Q: What surface does this minibinder cover on its target, an Mth938-like domain-containing protein from Betaproteobacteria?

Target sequence: MTTVPSAQMKLQPDKSDAQSLTAHGPGWVAINNEKVEGSVVVGSRGERFEWNCSSFDQIGPEHFAQLASLGAELIIFGSGNRIRFPQPVWLKPLMAQRTGVETMDTAAACRTYNILAGEGRHVIAALLVESPAAG

Starting binder, 85 residues: NRLLRYRLALVLVRVWRALRGDPGNDPDEFADWVEQYLEELDVPERERRAVAREVLRARNDGELYAIMRRALPLVDVDAVRREAQ

Modelled complex:
């Protein structure tokens, strides 16, 4: 007797371009189970690119201007291993186009992104992923 | 820009609420950060540190809004208050 579960089963119908932040740890996050070591921008409509900052001190206006170009409803800023708020000059491009910004530590950002993306909203997670190296 | 000032003021209220009562909050870091907002809200440089320290010491939303009404004459603080809650 042979069971052929899912051998010919279609992949789920095209439901969503949403990416999920499936895990995280020191110095990395996982996007759809793919480990990424370093800061990353992930969006619910398939956006994904490196975010060139490895510490909060390296973040500047250009990092947030990059996010403004995505046209999302909401940016979830994961500020690393503790909550730290963006400088106002970083927020200006987003405020000009009425994109919301929520700030939390990176672990919370992963969870919050998954919830909101799962609701079908156009959201971006901008995640500072700090190195675990001794500081 | 009137819309930019309004939105920055709203962020200031939300950040202040998030950080008050947080035992991990560094008051000097917070005060410096408030000064950056005051600069973008066109508060004169000579007044920024004093206003930032008032914001740090505000005990409730009403005190914060009173400080903002005095320090941010170009911001419709009543509108900010209504949107913030």
């Amino acid at each position: 007797m042979t069971t052929v579960p899912s051998a010919q089963m279609k992949l789920q119908p095209d439901k969503s371009d949403a990416q999920s932040l499936t895990a995280h740890g020191p110095g990395w996050v996982a996007i759809n189970n793919e480990k990424v070591e370093g800061s990353v921008v992930v969006g619910s409509r398939g956006e994904r690119f490196e975010w060139n900052c490895s510490s909060f001190d390296q973040i500047g206006p250009e990092h947030f201007a990059q996010l403004a170009s995505l046209g999302a409803e909401l940016i979830i800023f994961g500020s690393g291993n503790r909550i730290r708020f963006p400088q106002p000059v970083w927020l200006k491009p987003l405020m000009a186009q009425r994109t919301g910004v929520e700030t939390m530590d990176t672990a919370a950002a992963c969870r919050t992104y998954n919830i909101l993306a799962g609701e079908g909203r156009h959201v971006i997670a901008a995640l500072l992923v700090e190195s675990p190296a001794a500081g | 820009n009137r819309l930019l000032r309004y939105r920055l003021a709203l962020v200031l209220v939300r950040v202040w609420r998030a950080l008050r009562g947080d035992p991990g909050n560094d008051p000097d870091e917070f005060a410096d950060w408030v000064e950056q907002y005051l600069e973008e809200l066109d508060v004169p440089e000579r007044e920024r540190r004093a206003v930032a320290r008032e914001v740090l010491r505000a005990r409730n939303d009403g005190e914060l809004y009173a400080i903002m009404r005095r320090a941010l004459p170009l911001v419709d603080v009543d509108a900010v208050r209504r949107e913030a809650q």

A: Its first two helices cover a largely hydrophobic patch, running from the target's loop residue Phe85 to a helix bearing Pro88, Leu91 and Met95. The target's Arg82, Lys92 and Arg98 border it with positive charge. All structures and binding outcomes here are predictions from modeled complexes, not measurements.

Q: Call the best design so far the parent. Would lysine in place of the binder's Glu29 leave it binding any differently?

A: Glu29, on the second helix, forms a salt bridge with target Arg82. The variant is predicted to bind more weakly, with no reliable placement on the target. Lysine probably turns an attraction into a repulsion.

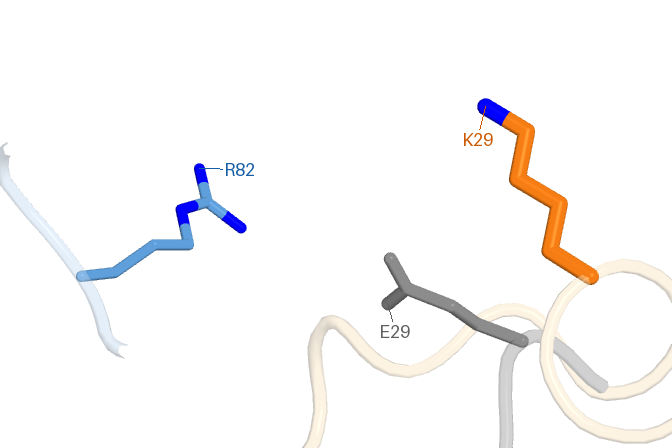
Lysine (orange) in place of Glu29 (gray), with target Arg82 in blue. Only one of the repeated predictions is pictured each time, with dashes for its possible hydrogen bonds; the text counts only contacts that most of the models share.

Q: Is a variant with arginine in place of Val11 and glutamine in place of both Glu29 and Glu40 an improvement or a regression?

A: Val11, on the first helix, touches target Leu91 and Met95. On the second, Glu29 pairs with target Arg82, while Glu40 pairs with target Lys92 and touches Pro88. The prediction is a large regression, with no dependable complex. Losing two salt bridges and putting a charge against hydrophobic residues could both contribute.

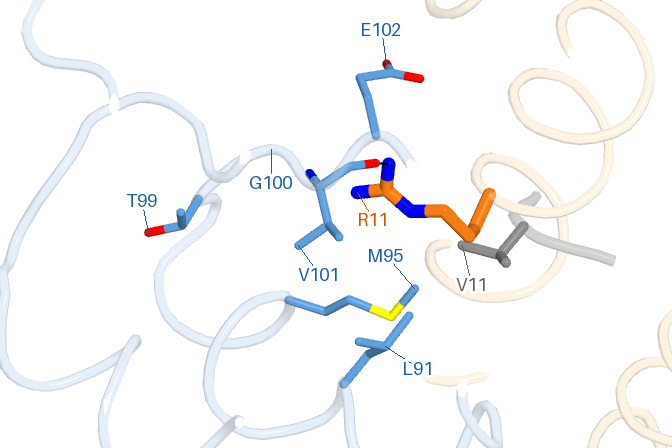
Arginine in place of Val11, with target residues including Leu91, Met95 and Glu102.

Q: Is binding better with histidine in place of Leu8, or not?

A: Leu8, on the first helix, rests against target Pro88 and Met95. Predicted binding is worse, and the binder's position becomes uncertain. Histidine may be too polar for these neighbors.

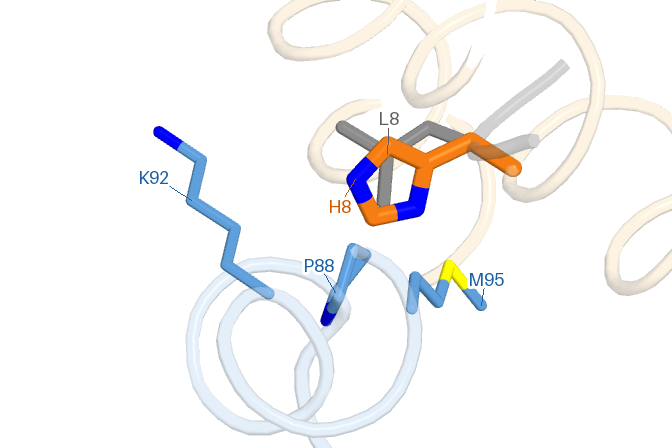
Histidine in place of Leu8, with target Pro88, Lys92 and Met95.

Q: Would tyrosine in place of Leu8, facing the same target residues, help or hurt?

A: Neither, in the model, so the parent stays. Tyrosine keeps both contacts and hydrogen-bonds to the backbone of target Pro88, while binder Leu4 loses touch with target Lys92. The ring seems an adequate stand-in for leucine's nonpolar surface.

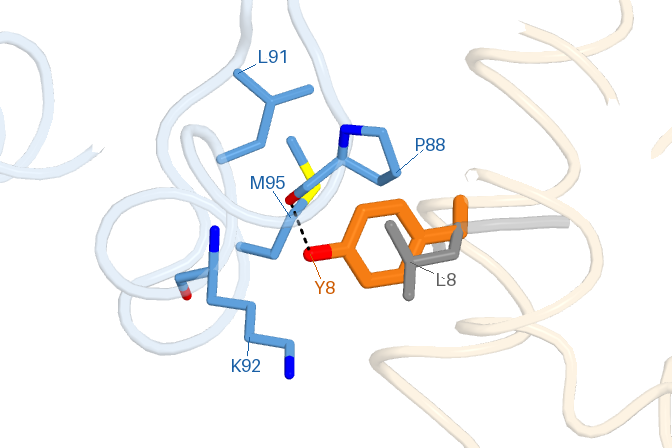
Tyrosine in place of Leu8, with target Pro88, Leu91, Lys92 and Met95.

Q: Is the variant with asparagine in place of Glu29, the partner of target Arg82, worse than the parent?

A: Yes, it is predicted to bind worse, and no clear arrangement emerges. Asparagine is polar but neutral, which suggests that the negative charge itself matters.

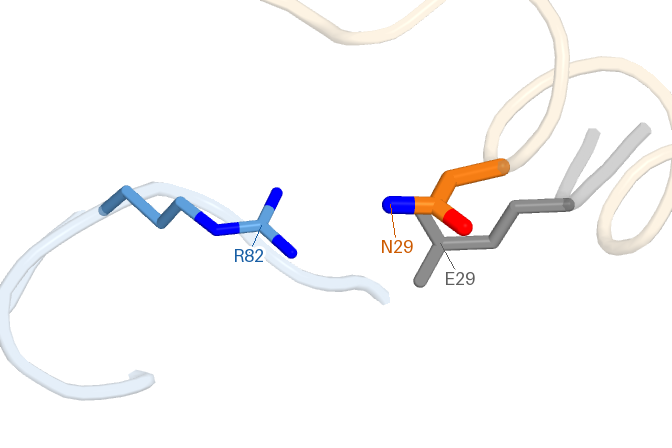
Asparagine in place of Glu29, with target Arg82.

Q: I only have budget for variants that improve binding. Does methionine in place of Glu40 qualify?

A: Glu40 lies against target Pro88 and Lys92, forming a salt bridge with the lysine. The variant doesn't qualify; predicted binding goes down. Methionine touches both residues and target Val89 too, but the bridge is gone and binder Leu8 loses target Pro88. The added nonpolar contact apparently cannot make up the difference.

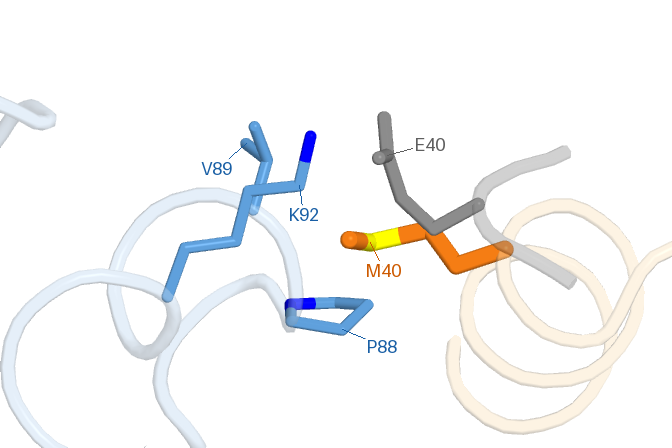
Methionine in place of Glu40, with target Pro88, Val89 and Lys92.

Q: Would phenylalanine in place of Glu29, again opposite target Arg82, change binding?

A: Yes, it is expected to be far weaker, with no trustworthy fit. A bulky hydrophobic ring presumably suits this charged edge poorly, besides forfeiting the salt bridge.

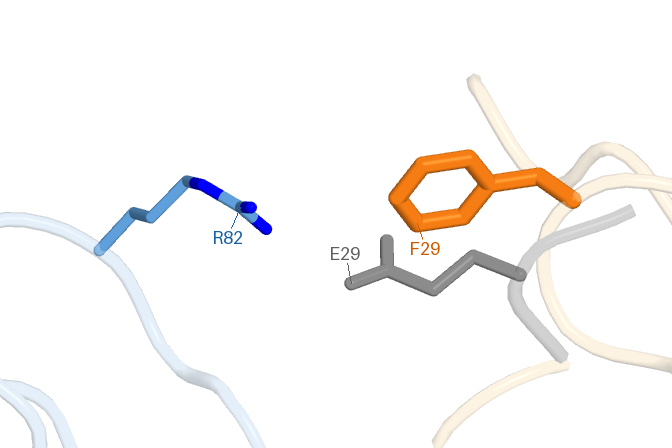
Phenylalanine in place of Glu29, overlaid on the parent's pose, with target Arg82.

Q: Is phenylalanine in place of Val15 an improvement or a regression?

A: Val15, on the first helix, touches target Phe85. This is a predicted improvement, and the variant becomes the parent. The new side chain meets the same target residue, probably covering its aromatic ring more fully than the small valine can.

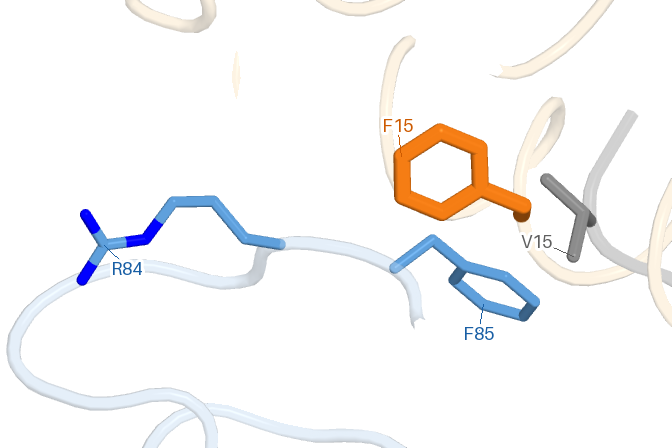
Phenylalanine in place of Val15, with target Arg84 and Phe85.

Q: Is binding better with valine in place of Gln36?

A: Gln36, on the second helix, lies against target Gln87 and Pro88. Computed binding is far worse, and the complex is too uncertain to read contacts from. Valine branches close to the backbone, so it may destabilize the helix or fit awkwardly here.

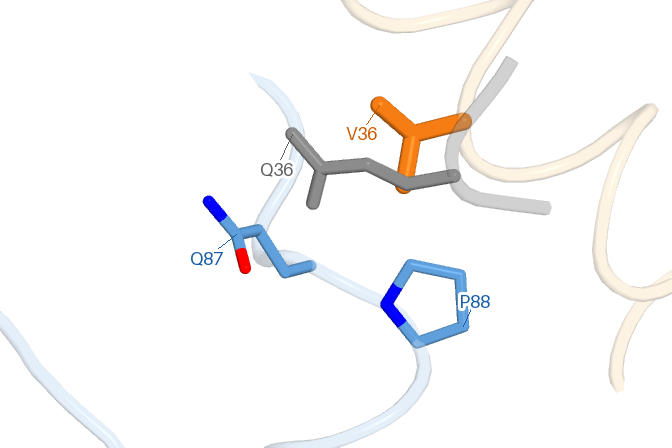
Valine in place of Gln36, with target Gln87 and Pro88.

Q: Would it help or hurt to combine tyrosine in place of Leu8, glutamine in place of Glu29 and methionine in place of Glu40?

A: In this parent, Leu8 touches target Pro88, Glu29 pairs with target Arg82, and Glu40 pairs with target Lys92 while touching Pro88 and Val89. The combination is predicted to hurt badly, leaving no convincing placement. Since tyrosine alone is tolerated in the starting design, suspicion falls on the two missing negative charges.

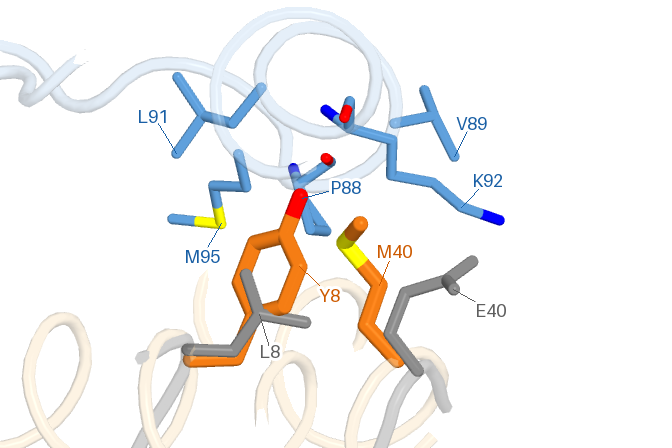
Methionine in place of Glu40 and tyrosine in place of Leu8, overlaid on the parent's pose, with target residues including Pro88, Lys92 and Met95.

Q: Is a variant with serine in place of Arg14 and alanine in place of both Asn25 and Tyr37 worse than the parent?

A: Arg14, on the first helix, has no consistent target contact, and Asn25, in a loop, grazes target Ile83. Tyr37, on the second helix, touches target Pro88 and hydrogen-bonds to the backbone of Pro86. No, predicted binding is far better, and all three substitutions pass into the new parent.

Ser14 hydrogen-bonds to target Glu102, Ala25 still grazes target Ile83, and Ala37 still touches target Pro88. Binder Trp33 gains contact with that proline and a hydrogen bond to the Pro86 backbone, and binder Phe30 reaches target Phe85. Meanwhile, binder Leu8 and Glu40 lose target Pro88, and binder Arg7 loses its bond to the backbone of target Met95. Smaller side chains may let the helices settle differently, but no single substitution can take the credit.

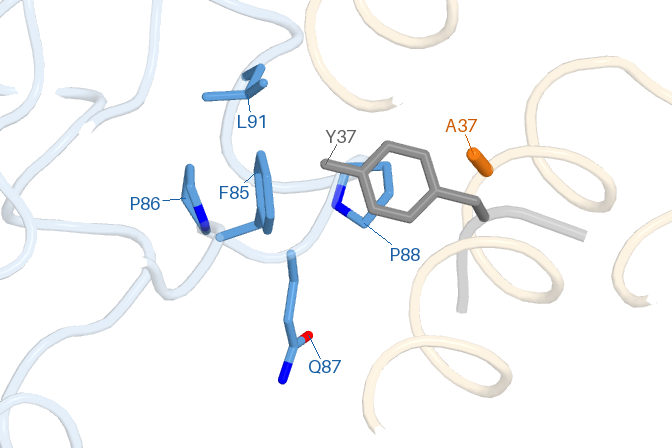
Alanine in place of Tyr37, with target Phe85, Pro86, Gln87, Pro88 and Leu91.

Q: Does aspartate in place of Leu8 earn a place in my budget?

A: Leu8 now only brushes target Pro88 and Met95. The variant doesn't; predicted binding falls sharply, with no well-defined complex. Even where contact is light, a charge facing this nonpolar surface is probably costly.

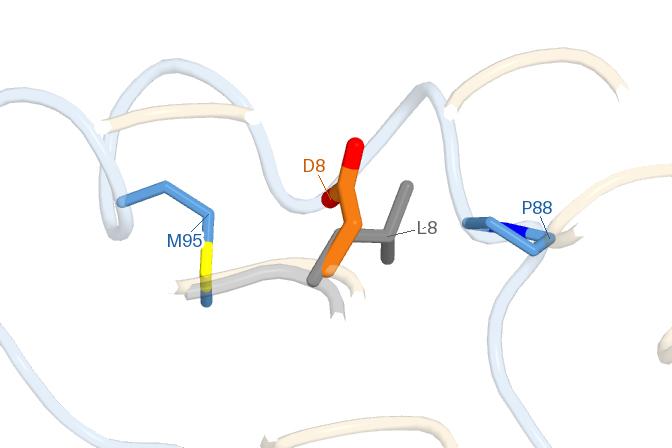
Aspartate in place of Leu8, overlaid on the parent's pose, with target Pro88 and Met95.

Q: Would tyrosine in place of Gln36 leave the binder binding any differently?

A: Gln36 now rests on target Pro88. Modeled binding is essentially no different, and the parent stays. Tyrosine touches the same proline, so there seems to be room for a large side chain. Binder Arg7 also ceases to sit close to the charge of target Arg98, without evident benefit.

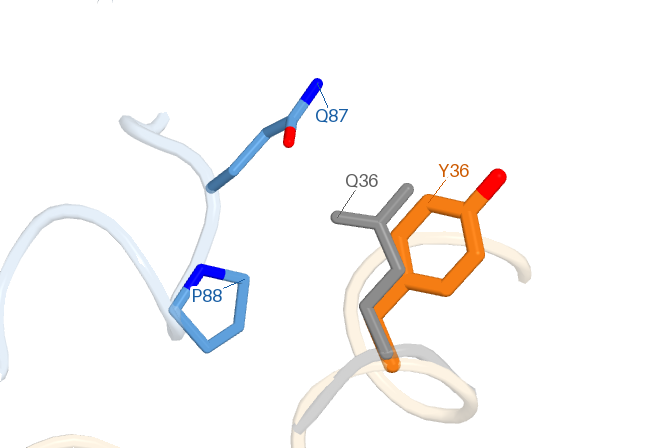
Tyrosine in place of Gln36, with target Gln87 and Pro88.

Q: Take valine in place of both Phe15 and Ala25, with leucine in place of Ala37. Improvement or regression?

A: Phe15 touches target Phe85, Ala25 skims target Ile83, and Ala37 meets target Pro88. The prediction is a large regression. Each replacement keeps its partner, but binder Ala18 loses target Phe85. Giving up the ring at position 15 likely contributes, given the earlier comparison with valine, though the other substitutions may matter too.

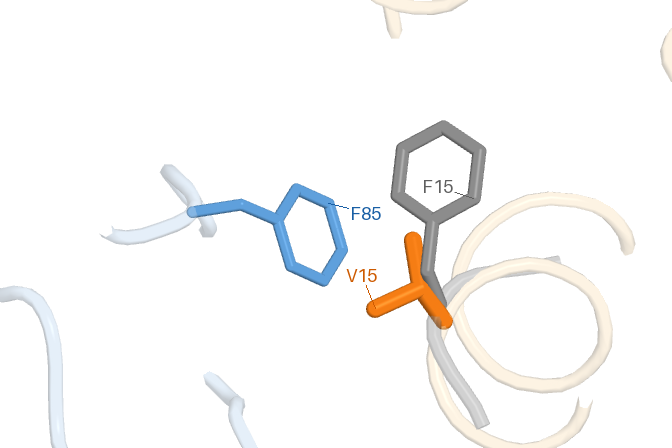
Valine in place of Phe15, with target Phe85.

Q: Is binding better with glutamine in place of Arg7, or not?

A: Arg7, on the first helix, lies against target Met95 and Arg98, bringing two positive charges together. Predicted binding is far better, and this becomes the parent. Glutamine keeps both contacts, and relief from repulsion is the likely benefit. Binder Leu3 gains target Ala96, binder Leu8 regains target Pro88, and binder Ser14 moves its hydrogen bond from target Glu102 to the Val101 backbone. Binder Val11 and Ala18 lose target Leu91 and Phe85, respectively.

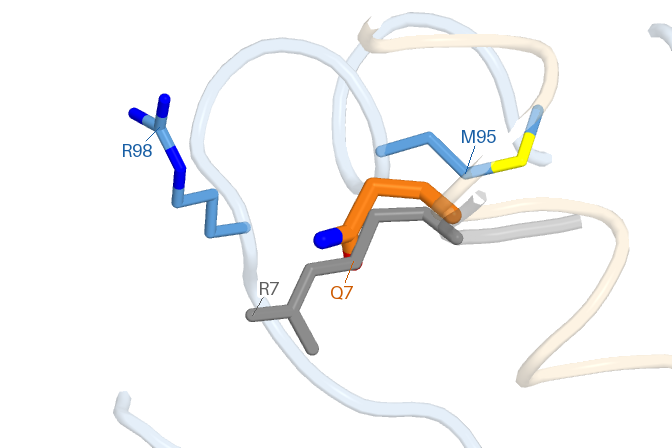
Glutamine in place of Arg7, with target Met95 and Arg98.

Q: Would aspartate in place of Gln7, tryptophan in place of Phe15 and isoleucine in place of Gln36 together help or hurt?

A: Gln7 touches target Met95 and Arg98, and Gln36 touches target Pro88. Phe15 now nestles among target Phe85, Pro86, Leu91, Val101, Glu102 and Thr103. The set is predicted to hurt, even though aspartate forms a salt bridge with target Arg98, tryptophan hydrogen-bonds to the backbone of target Val101, and isoleucine keeps target Pro88. Among other shifts, binder Leu3 and Leu4 lose target Ala96. Isoleucine branches like valine and may share its drawback at position 36, but the contacts don't single out a cause.

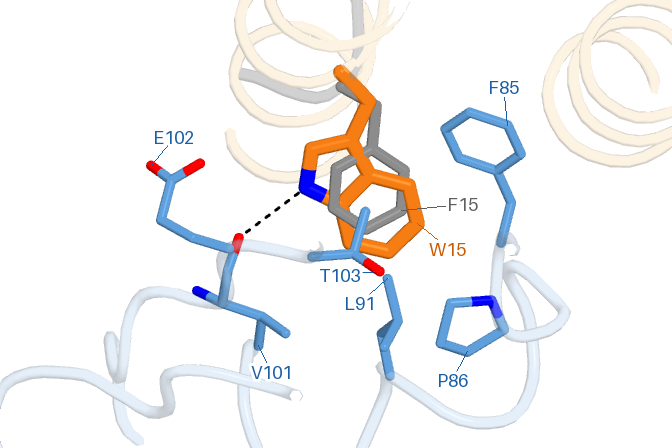
Tryptophan in place of Phe15, with target Phe85, Pro86, Leu91, Val101, Glu102 and Thr103.

Q: Is the variant with phenylalanine in place of Leu8 worse than the parent?

A: Leu8 sits against target Pro88 and Met95. No, the two are comparable in predicted binding, and leucine stays. The ring also reaches target Leu91 and Lys92, but leucine apparently supplies enough hydrophobic surface already.

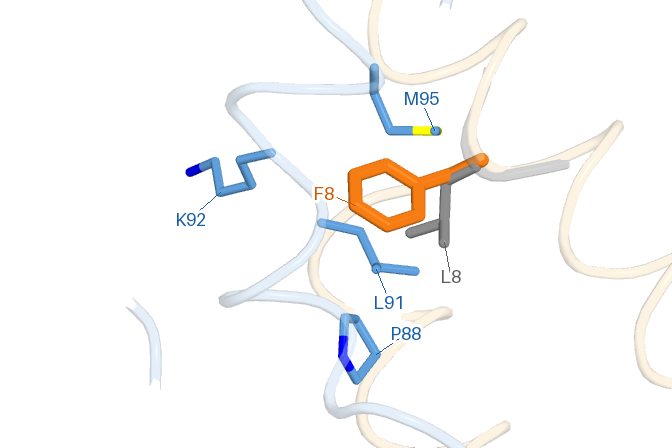
Phenylalanine in place of Leu8, with target Pro88, Leu91, Lys92 and Met95.

Q: Does lysine in place of Leu8, at that same patch, qualify for my budget?

A: It doesn't; expected binding drops steeply. Lysine forms a salt bridge with target Glu102, but with the binder sitting differently on the target. As with aspartate, the original nonpolar patch seems unable to accommodate a charge.

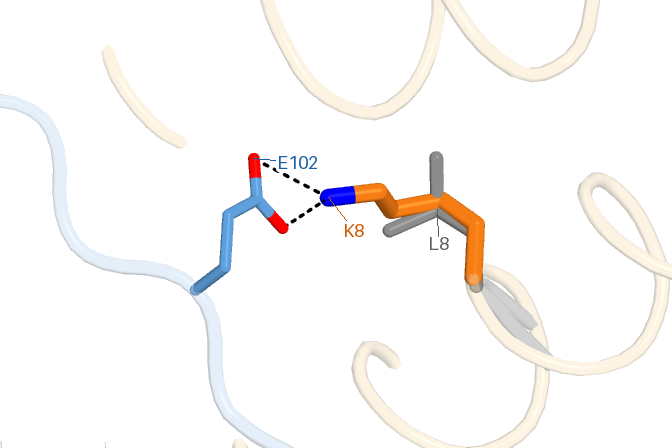
Lysine in place of Leu8, with target Glu102 and the parent overlaid on the variant's pose.

Q: Which design ranks highest overall?

A: The one with glutamine in place of Arg7, serine in place of Arg14, phenylalanine in place of Val15, and alanine in place of Asn25 and Tyr37. It is predicted to bind far better than the start, with a confidently modeled interface.

Its sequence: NRLLRYQLALVLVSFWRALRGDPGADPDEFADWVEQALEELDVPERERRAVAREVLRARNDGELYAIMRRALPLVDVDAVRREAQ

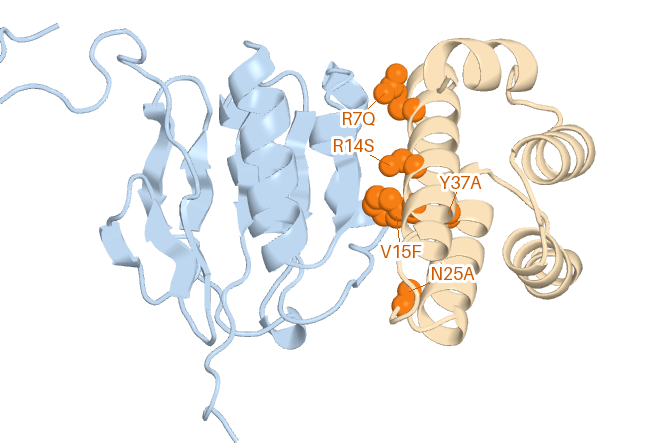
The whole final complex, with the target pale blue, the binder pale orange and side chains that differ from the start as orange spheres.

Q: So what does this target want from a binder?

A: The predictions favor a hydrophobic center, with binder Phe15, Leu19, Phe30 and Trp33 around target Phe85, and leucine, phenylalanine or tyrosine at binder position 8 facing target Pro88 and Met95. At the rim, they favor glutamates at binder positions 29 and 40 for target Arg82 and Lys92, and neutral glutamine at 7 beside target Arg98. Small residues at binder positions 14, 25 and 37 are favored as a set.

On the binder, they argue against charge or histidine at 8, positive charge at 7, losing either rim glutamate, and valine or possibly isoleucine at 36. An extra hydrogen bond or salt bridge does not by itself promise better predicted binding.